The target is a diguanylate cyclase (GGDEF) domain protein from Roseburia.

Target sequence: MKMEEKAATDEMTGLYNKNKLLATIEKKTYDYQQVAIVYWDINRLKYVNDTYGHFAGDQMIVKVAQSIRIALGDAGMAFRYGGDEMLALIPGGTGETAEKMIKTWKQTLAAVQVDCEIPISAAVGYAIGEHEKLKNVIAEADRNMYACKHAGRNSTEK

Starting minibinder sequence: EPDYYKKFQEPLSHKQIEVLIDAFIENNSDIKSEEERVEALKKFAKQFPEENQKKMIEVLIEKLKERQ

Here is the predicted structure of the unmutated complex.
């Protein structure tokens, strides 16, 4: 039903919304035990909104979401968790799966923004765990994203 | 279950497709057969509108010819 799909999806991006994520966390029946969670936070969104207007900020959100969707394909589910936060859930995913998805995502983000004047980037991190403890896995992915944001992006050393 | 990403059919430009196919070739460099590369791309391309799917295959074939 199209009404049910709108209740589960974010209209700006076409990703699943936060309500769908919460329902997925509470799901007790699943075909897998291990899950990979990839977590993103869009860089400079407030700055872009303040400097170039909300249309420019919305385009950043749309392009990041598009790149995640493309890189994920049918391997899992992607969600917009907040205004600038996105998450992918990969059933059966491993560290190798997450790292390959992130590599593909980085290249896909470069492709979708070739026509954009304002550079688009996002911080990313991942965690592996059991679906039974999905909230903990999400929190770990968020922490790993935050740690990489501070450790890697601003370093010019090796 | 619904195929939500197909309902947001935002066509890619030719420039975007060219960069994406370059990335696809790099990410799948272990595939040596042209036939296998095309089949892998078809699988990847299913998530896009049909117009984009056709263009992606055309771009891949053009790029493979350039490497002969």

All structures and binding outcomes described here are computed predictions, not measurements.

The first design makes the substitution Y5W in the binder, and predicted affinity is essentially unchanged. Tyr5 lies in the binder's N-terminal loop and rests against target Arg69, as does the tryptophan. Binder Tyr4 picks up target Thr9 and binder Phe8 picks up target Met1, with no net benefit. The starting sequence remains the working design.

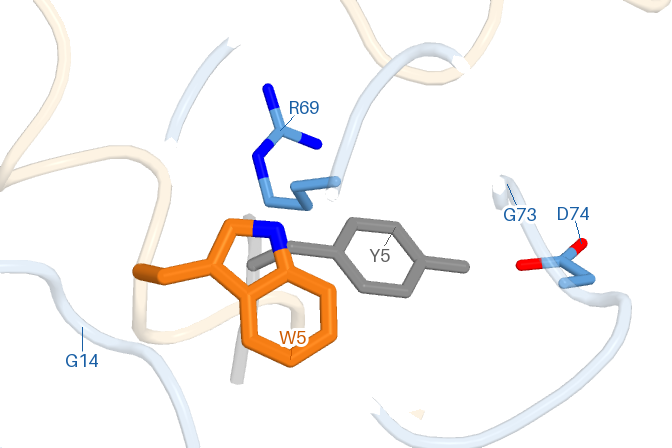
Y5W, with the old side chain in gray, the new one in orange, and target Gly14, Arg69, Gly73 and Asp74 in blue. The close-ups each come from a single predicted structure, whose polar contacts are dashed; the description keeps to bonds found in a majority of the models.

N27H is computed to be strongly unfavorable. Asn27, in the binder's first helix, hydrogen-bonds to target Gln107, and with histidine there the binder cannot be placed reliably. The ring may be too bulky to reproduce the geometry of the small amide.

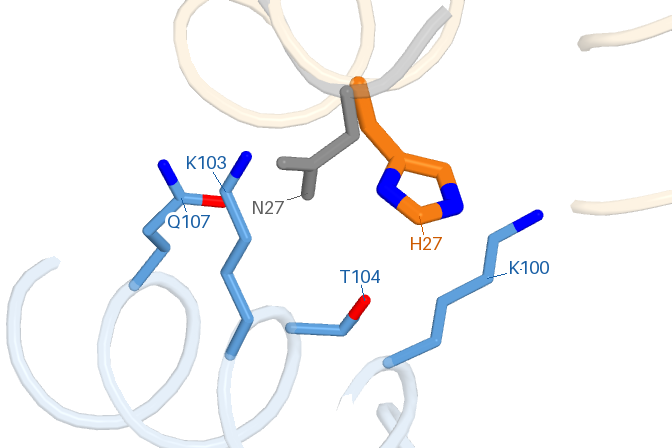
N27H laid onto the earlier design's pose, near target Lys100, Lys103, Thr104 and Gln107.

With Y5F, predicted affinity decreases. The tyrosine leans on target Arg69, whereas the phenylalanine variant has no well-defined binding mode. Since tryptophan is tolerated, a polar group on the ring may matter here, though the packing against Arg69 does not show why.

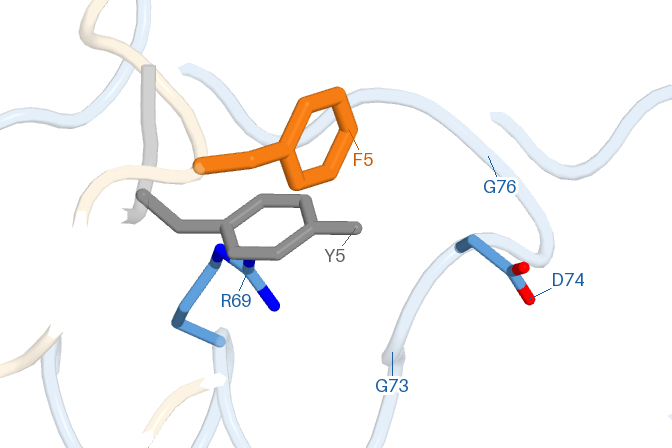
Y5F beside target Arg69, Gly73, Asp74 and Gly76.

Predicted affinity decreases with L12Q. Leu12, in the loop leading into the binder's first helix, only grazes target Gln66, yet glutamine leaves the docking uncertain. So slight a contact hardly explains the loss, and the leucine may instead help to organize the binder itself.

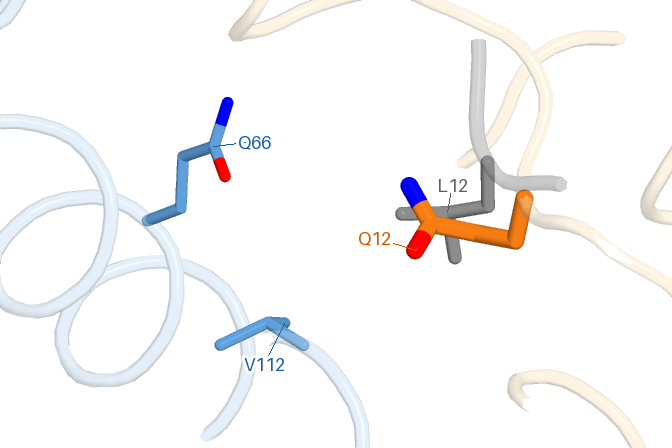
L12Q with target Gln66 and Val112.

The substitution E26N is computed to be about neutral. Glu26 in the binder's first helix hydrogen-bonds to target Gln107, while the shorter asparagine makes no persistent contact. That bond appears dispensable, but removing it gains nothing, so the glutamate stays.

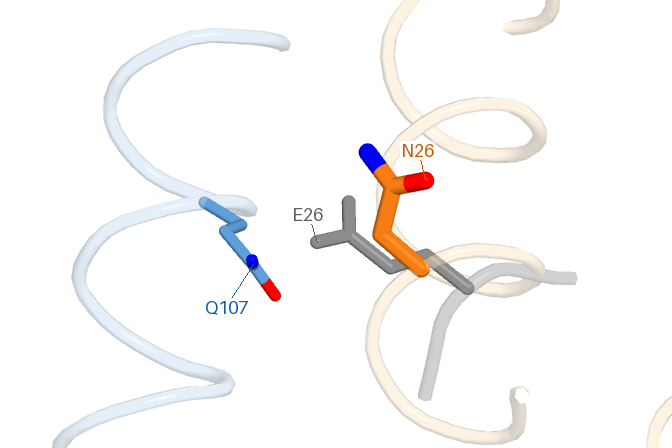
E26N and target Gln107.

Q16W brings a large decrease in predicted affinity. Gln16, early in the binder's first helix, lies against target Val112 and hydrogen-bonds to its backbone. With tryptophan, no convincing complex emerges. A backbone partner has little freedom to adjust, so a flexible amide probably fits where a broad, rigid indole cannot.

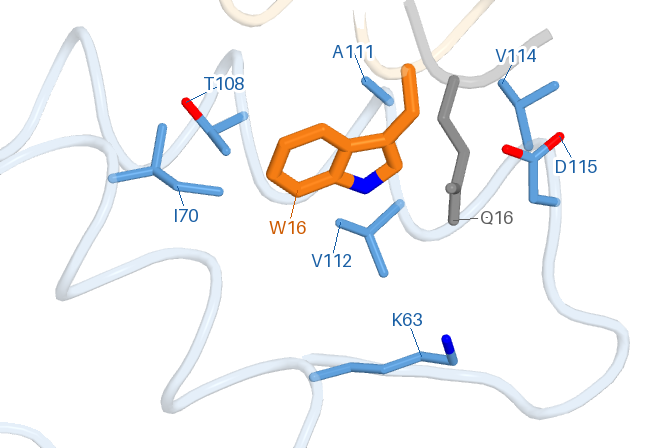
Q16W among target residues including Ala111, Val112, Val114 and Asp115.

A23V is computed to be favorable and becomes the working design. Both alanine and valine at this first-helix position sit against target Gln107, but the binder shifts on the target. Binder Tyr5 now reaches target Leu15 and Tyr16 and hydrogen-bonds to the backbone of target Ala78. In exchange, binder Leu20 leaves target Thr108, and binder Gln47 loses its bond to the backbone of target Ile70. The gain may come from this reseating as much as from the added methyl groups.

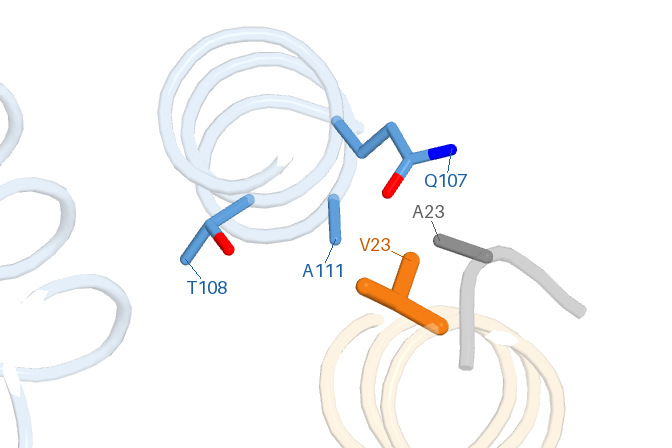
A23V facing target Gln107, Thr108 and Ala111.

Predicted affinity increases with V19K, which joins A23V in the working design. Lysine, one helical turn before binder Val23, covers target Ala111 and Val114 just as Val19 does. Its methylenes plausibly preserve the hydrophobic packing while its charged tip stays solvated, but the unchanged contacts do not account for the gain.

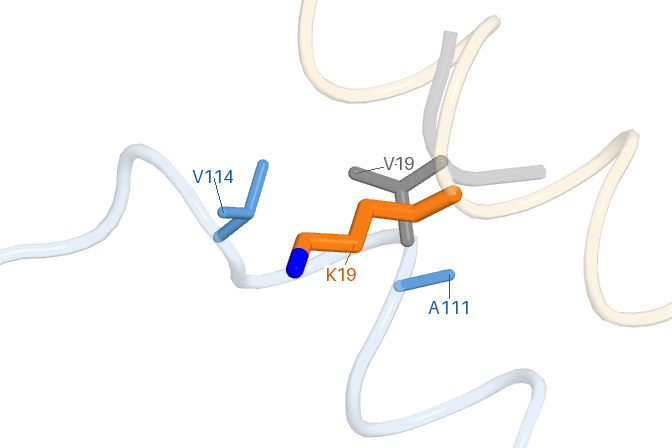
V19K over target Ala111 and Val114.

For V23H, predicted affinity decreases sharply. Valine sits against target Gln107, and the histidine variant finds no dependable pose. A site that prefers valine to alanine may still have no room for a polar ring.

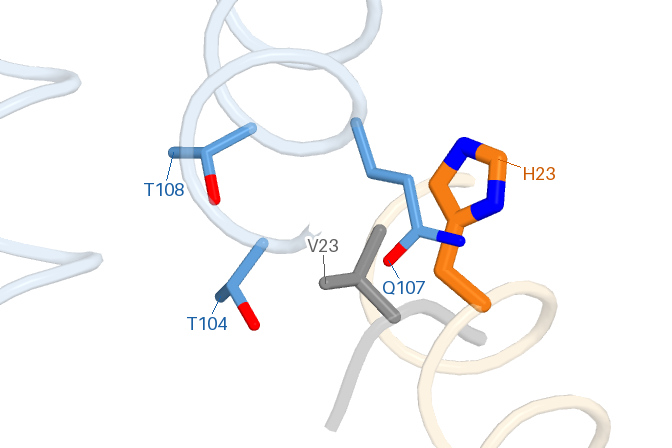
V23H near target Thr104, Gln107 and Thr108.

The design carrying K6F is computed to be unfavorable. Lys6, in the binder's N-terminal loop, has no lasting target contact at this stage, while phenylalanine lies against target Thr13, Gly14 and Arg69. Elsewhere, binder Asn27 loses a hydrogen bond that it makes to target Thr104 in the working design. New packing in the loop may come at the expense of the helix's seating.

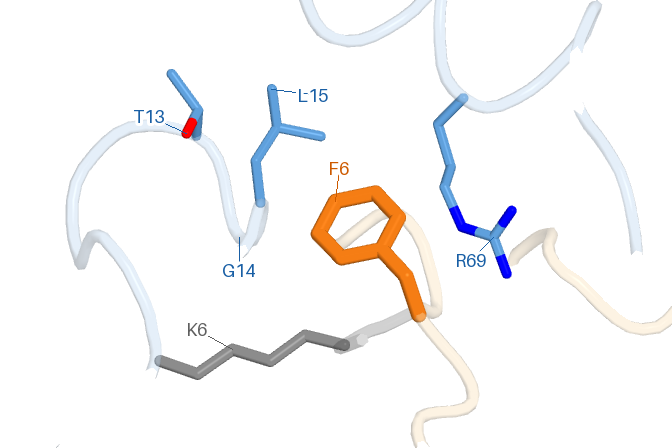
K6F with target Thr13, Gly14, Leu15 and Arg69.

L20G is computed to be highly unfavorable. Leu20 in the binder's first helix rests on target Ala111, and without its side chain the binder's position becomes uncertain. Glycine both removes hydrophobic surface and tends to destabilize helices, so either effect could be responsible.

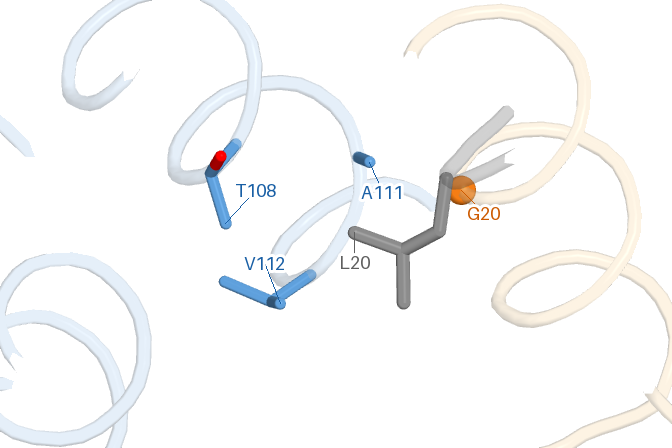
L20G opposite target Thr108, Ala111 and Val112.

Q47L leaves predicted affinity about where it was. Gln47, in the binder's second helix, only brushes target Arg69 and Ile70, whereas leucine settles against Ile70. Binder Tyr4 also gains packing and a hydrogen bond with target Glu4, and bonds through its own backbone to target Thr9. These additions bring no net advantage, and the substitution is not kept.

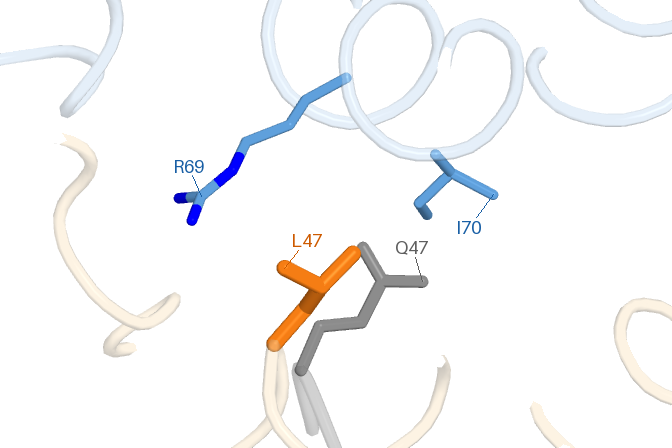
Q47L beside target Arg69 and Ile70.

With V23L, predicted affinity decreases. Leucine still contacts target Gln107, but binder Glu26 loses its hydrogen bond to that residue, and binder Asn27 loses its bonds to target Thr104 and Gln107. New contacts from binder Lys6 to target Glu11 and Gly14 do not compensate. Taken with alanine and histidine, this suggests a narrow size window, in which valine fills the space and larger side chains hold the helix away from its polar partners.

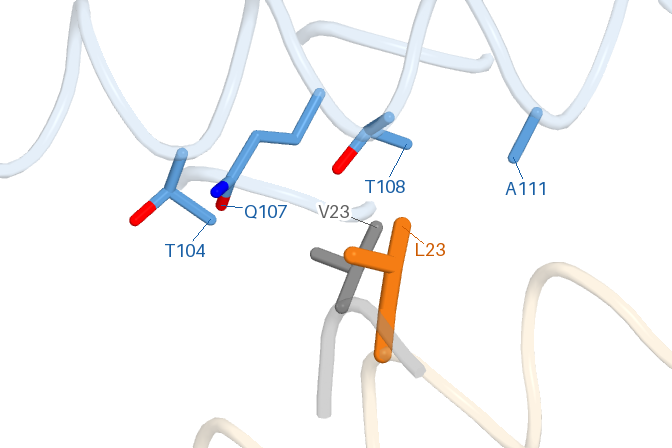
V23L with target Thr104, Gln107, Thr108 and Ala111.

L12P is computed to be unfavorable. Proline gives up the leucine's glancing contact with target Gln66, and binder Phe8 comes off target Arg69, although binder Gln47 gains packing on target Ile70. Since glutamine also fares poorly here, the leucine's hydrophobic bulk may support the shape of the loop.

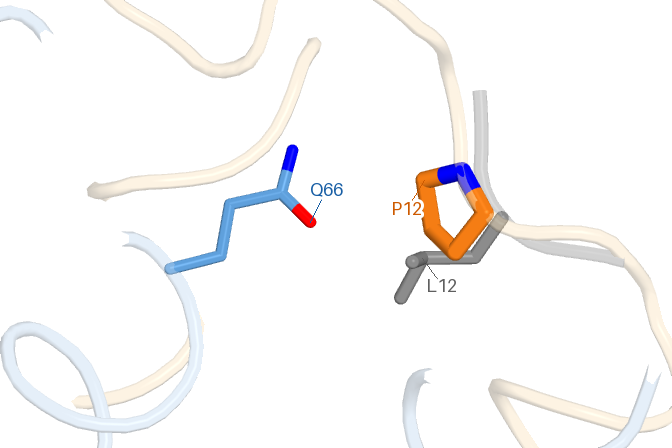
L12P and target Gln66.

Predicted affinity decreases on making N27Y. Binder Asn27 lies against target Thr104 and hydrogen-bonds to it and to Gln107. Tyrosine keeps the packing and extends to target Lys100, but forfeits those bonds. Binder Tyr4 gains contacts with target Glu4 and binder Lys6 forms a salt bridge with target Glu11, without making up the difference. As with histidine, a ring seems a poor replacement for the compact amide.

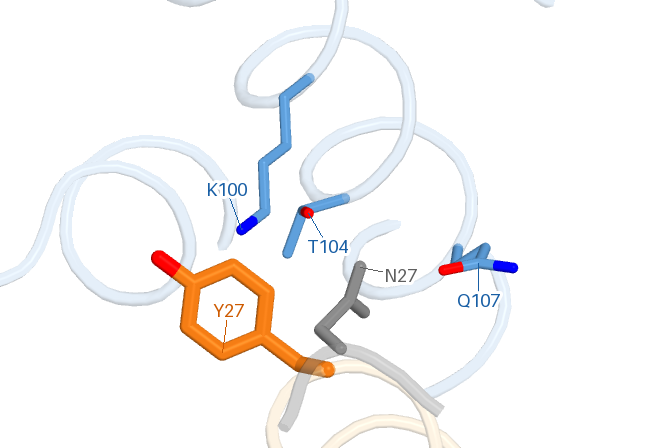
N27Y near target Lys100, Thr104 and Gln107.

D3N is computed to be favorable and is carried forward with V19K and A23V. Asp3, near the binder's N-terminus, skims target Tyr16, and asparagine has no consistent partner, so the contacts offer no explanation. Removing a negative charge might alter longer-range electrostatics or the loop's preferred conformation.

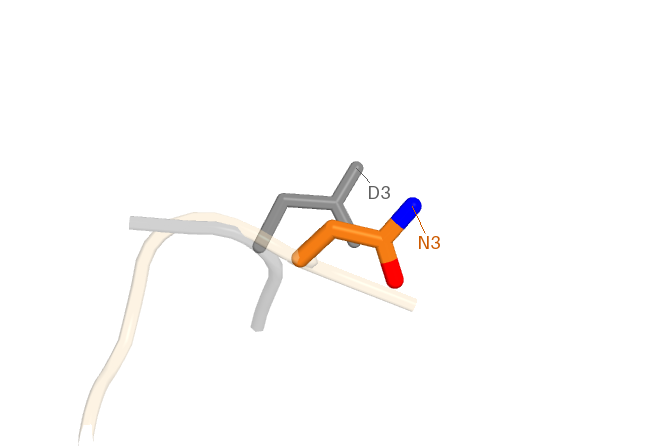
D3N, with no target residue close enough to be drawn.

Q9F produces a steep decrease in predicted affinity. Gln9 in the binder's loop makes no stable target contact. Phenylalanine engages target Gln66 and Arg69, but its neighbor, binder Phe8, loses target Ile70. The new ring probably competes for the surface that Phe8 uses, disrupting a more valuable hydrophobic contact.

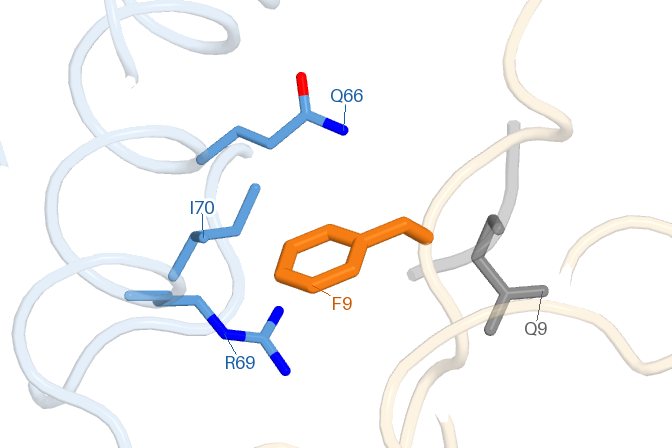
Q9F with the old binder laid onto the new pose, beside target Gln66, Arg69 and Ile70.

Y5H is computed to be roughly neutral, and the working design keeps its tyrosine. Binder Tyr5 lies against target Leu15, Tyr16 and Arg69 and bonds to the backbone of target Ala78. Histidine retains just a faint contact with Arg69, and binder Tyr4 loses target Glu5, so these interactions seem to contribute little. Histidine and tryptophan share with tyrosine a hydrogen-bonding ability that phenylalanine lacks, which fits a preference for a polar ring, though the variants are made in different backgrounds.

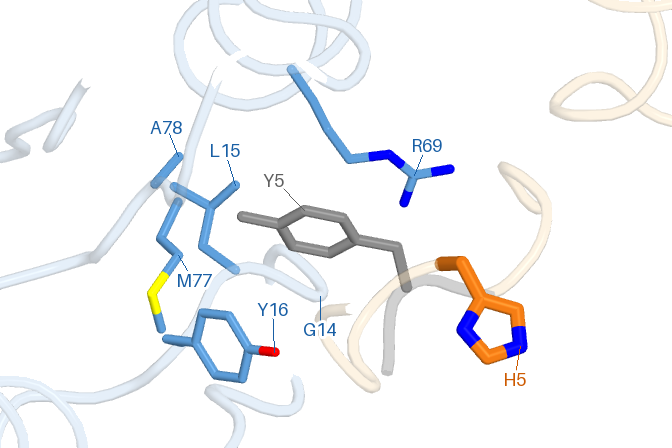
Y5H among target Gly14, Leu15, Tyr16, Arg69, Met77 and Ala78.

When Q47L is made in the working design that now includes D3N, predicted affinity decreases. This time leucine, like the glutamine it replaces, only skirts target Arg69 and Ile70, and binder Tyr4 loses its packing on target Glu5. The earlier fit against Ile70 does not recur, which may be why a previously neutral substitution now carries a cost.

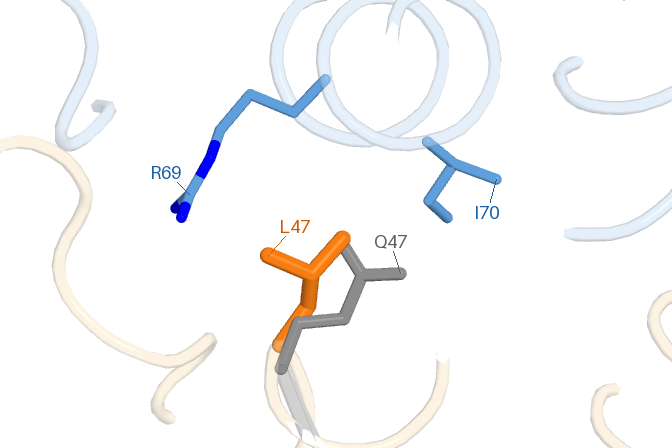
Q47L with target Arg69 and Ile70.

The best design overall combines D3N, V19K and A23V. Its predicted affinity is much higher than that of the starting sequence, and its interface is modelled with confidence.

Final sequence: EPNYYKKFQEPLSHKQIEKLIDVFIENNSDIKSEEERVEALKKFAKQFPEENQKKMIEVLIEKLKERQ

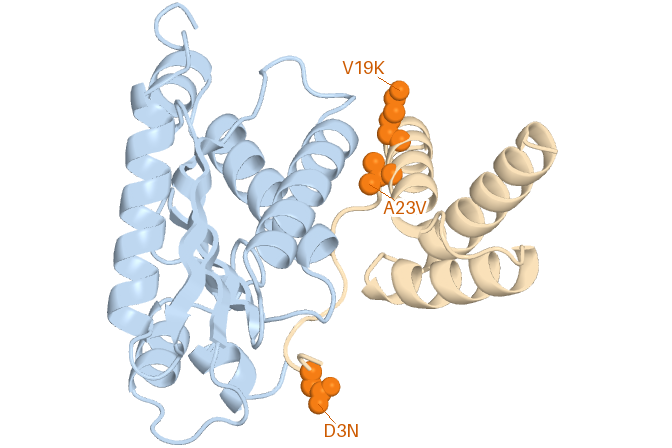
The final complex, with the target in pale blue, the binder in pale orange and the side chains changed by D3N, V19K and A23V as orange spheres.

For this target, the predictions favor a binder helix fitted closely along the stretch from target Thr104 to Val114. Amides suit binder positions 16 and 27, with Gln16 bonding to the backbone of target Val112 and Asn27 to target Thr104 and Gln107. Between them, binder Leu20 supplies hydrophobic bulk against target Ala111 and Val112, and lysine is preferred to valine at position 19, over target Ala111 and Val114. At position 23, against target Gln107, compact, branched valine does better than alanine, leucine or histidine.

A second patch gathers binder Phe8, Phe44 and Phe48 around target Ile70, and binder Ser13 bonds to target Asp115, though none of these binder residues is tested by substitution. In the binder's N-terminal loop, the predictions favor asparagine over aspartate at position 3, a ring with a polar group at 5 and leucine at 12. They disfavor the rings tried at 16, 23 and 27, glycine at 20 and added phenylalanines at 6 or 9, and they find no benefit in leucine at 47. Extra contacts tend not to raise predicted affinity when they cost the hydrogen bonds of binder Asn27 or the packing of binder Phe8.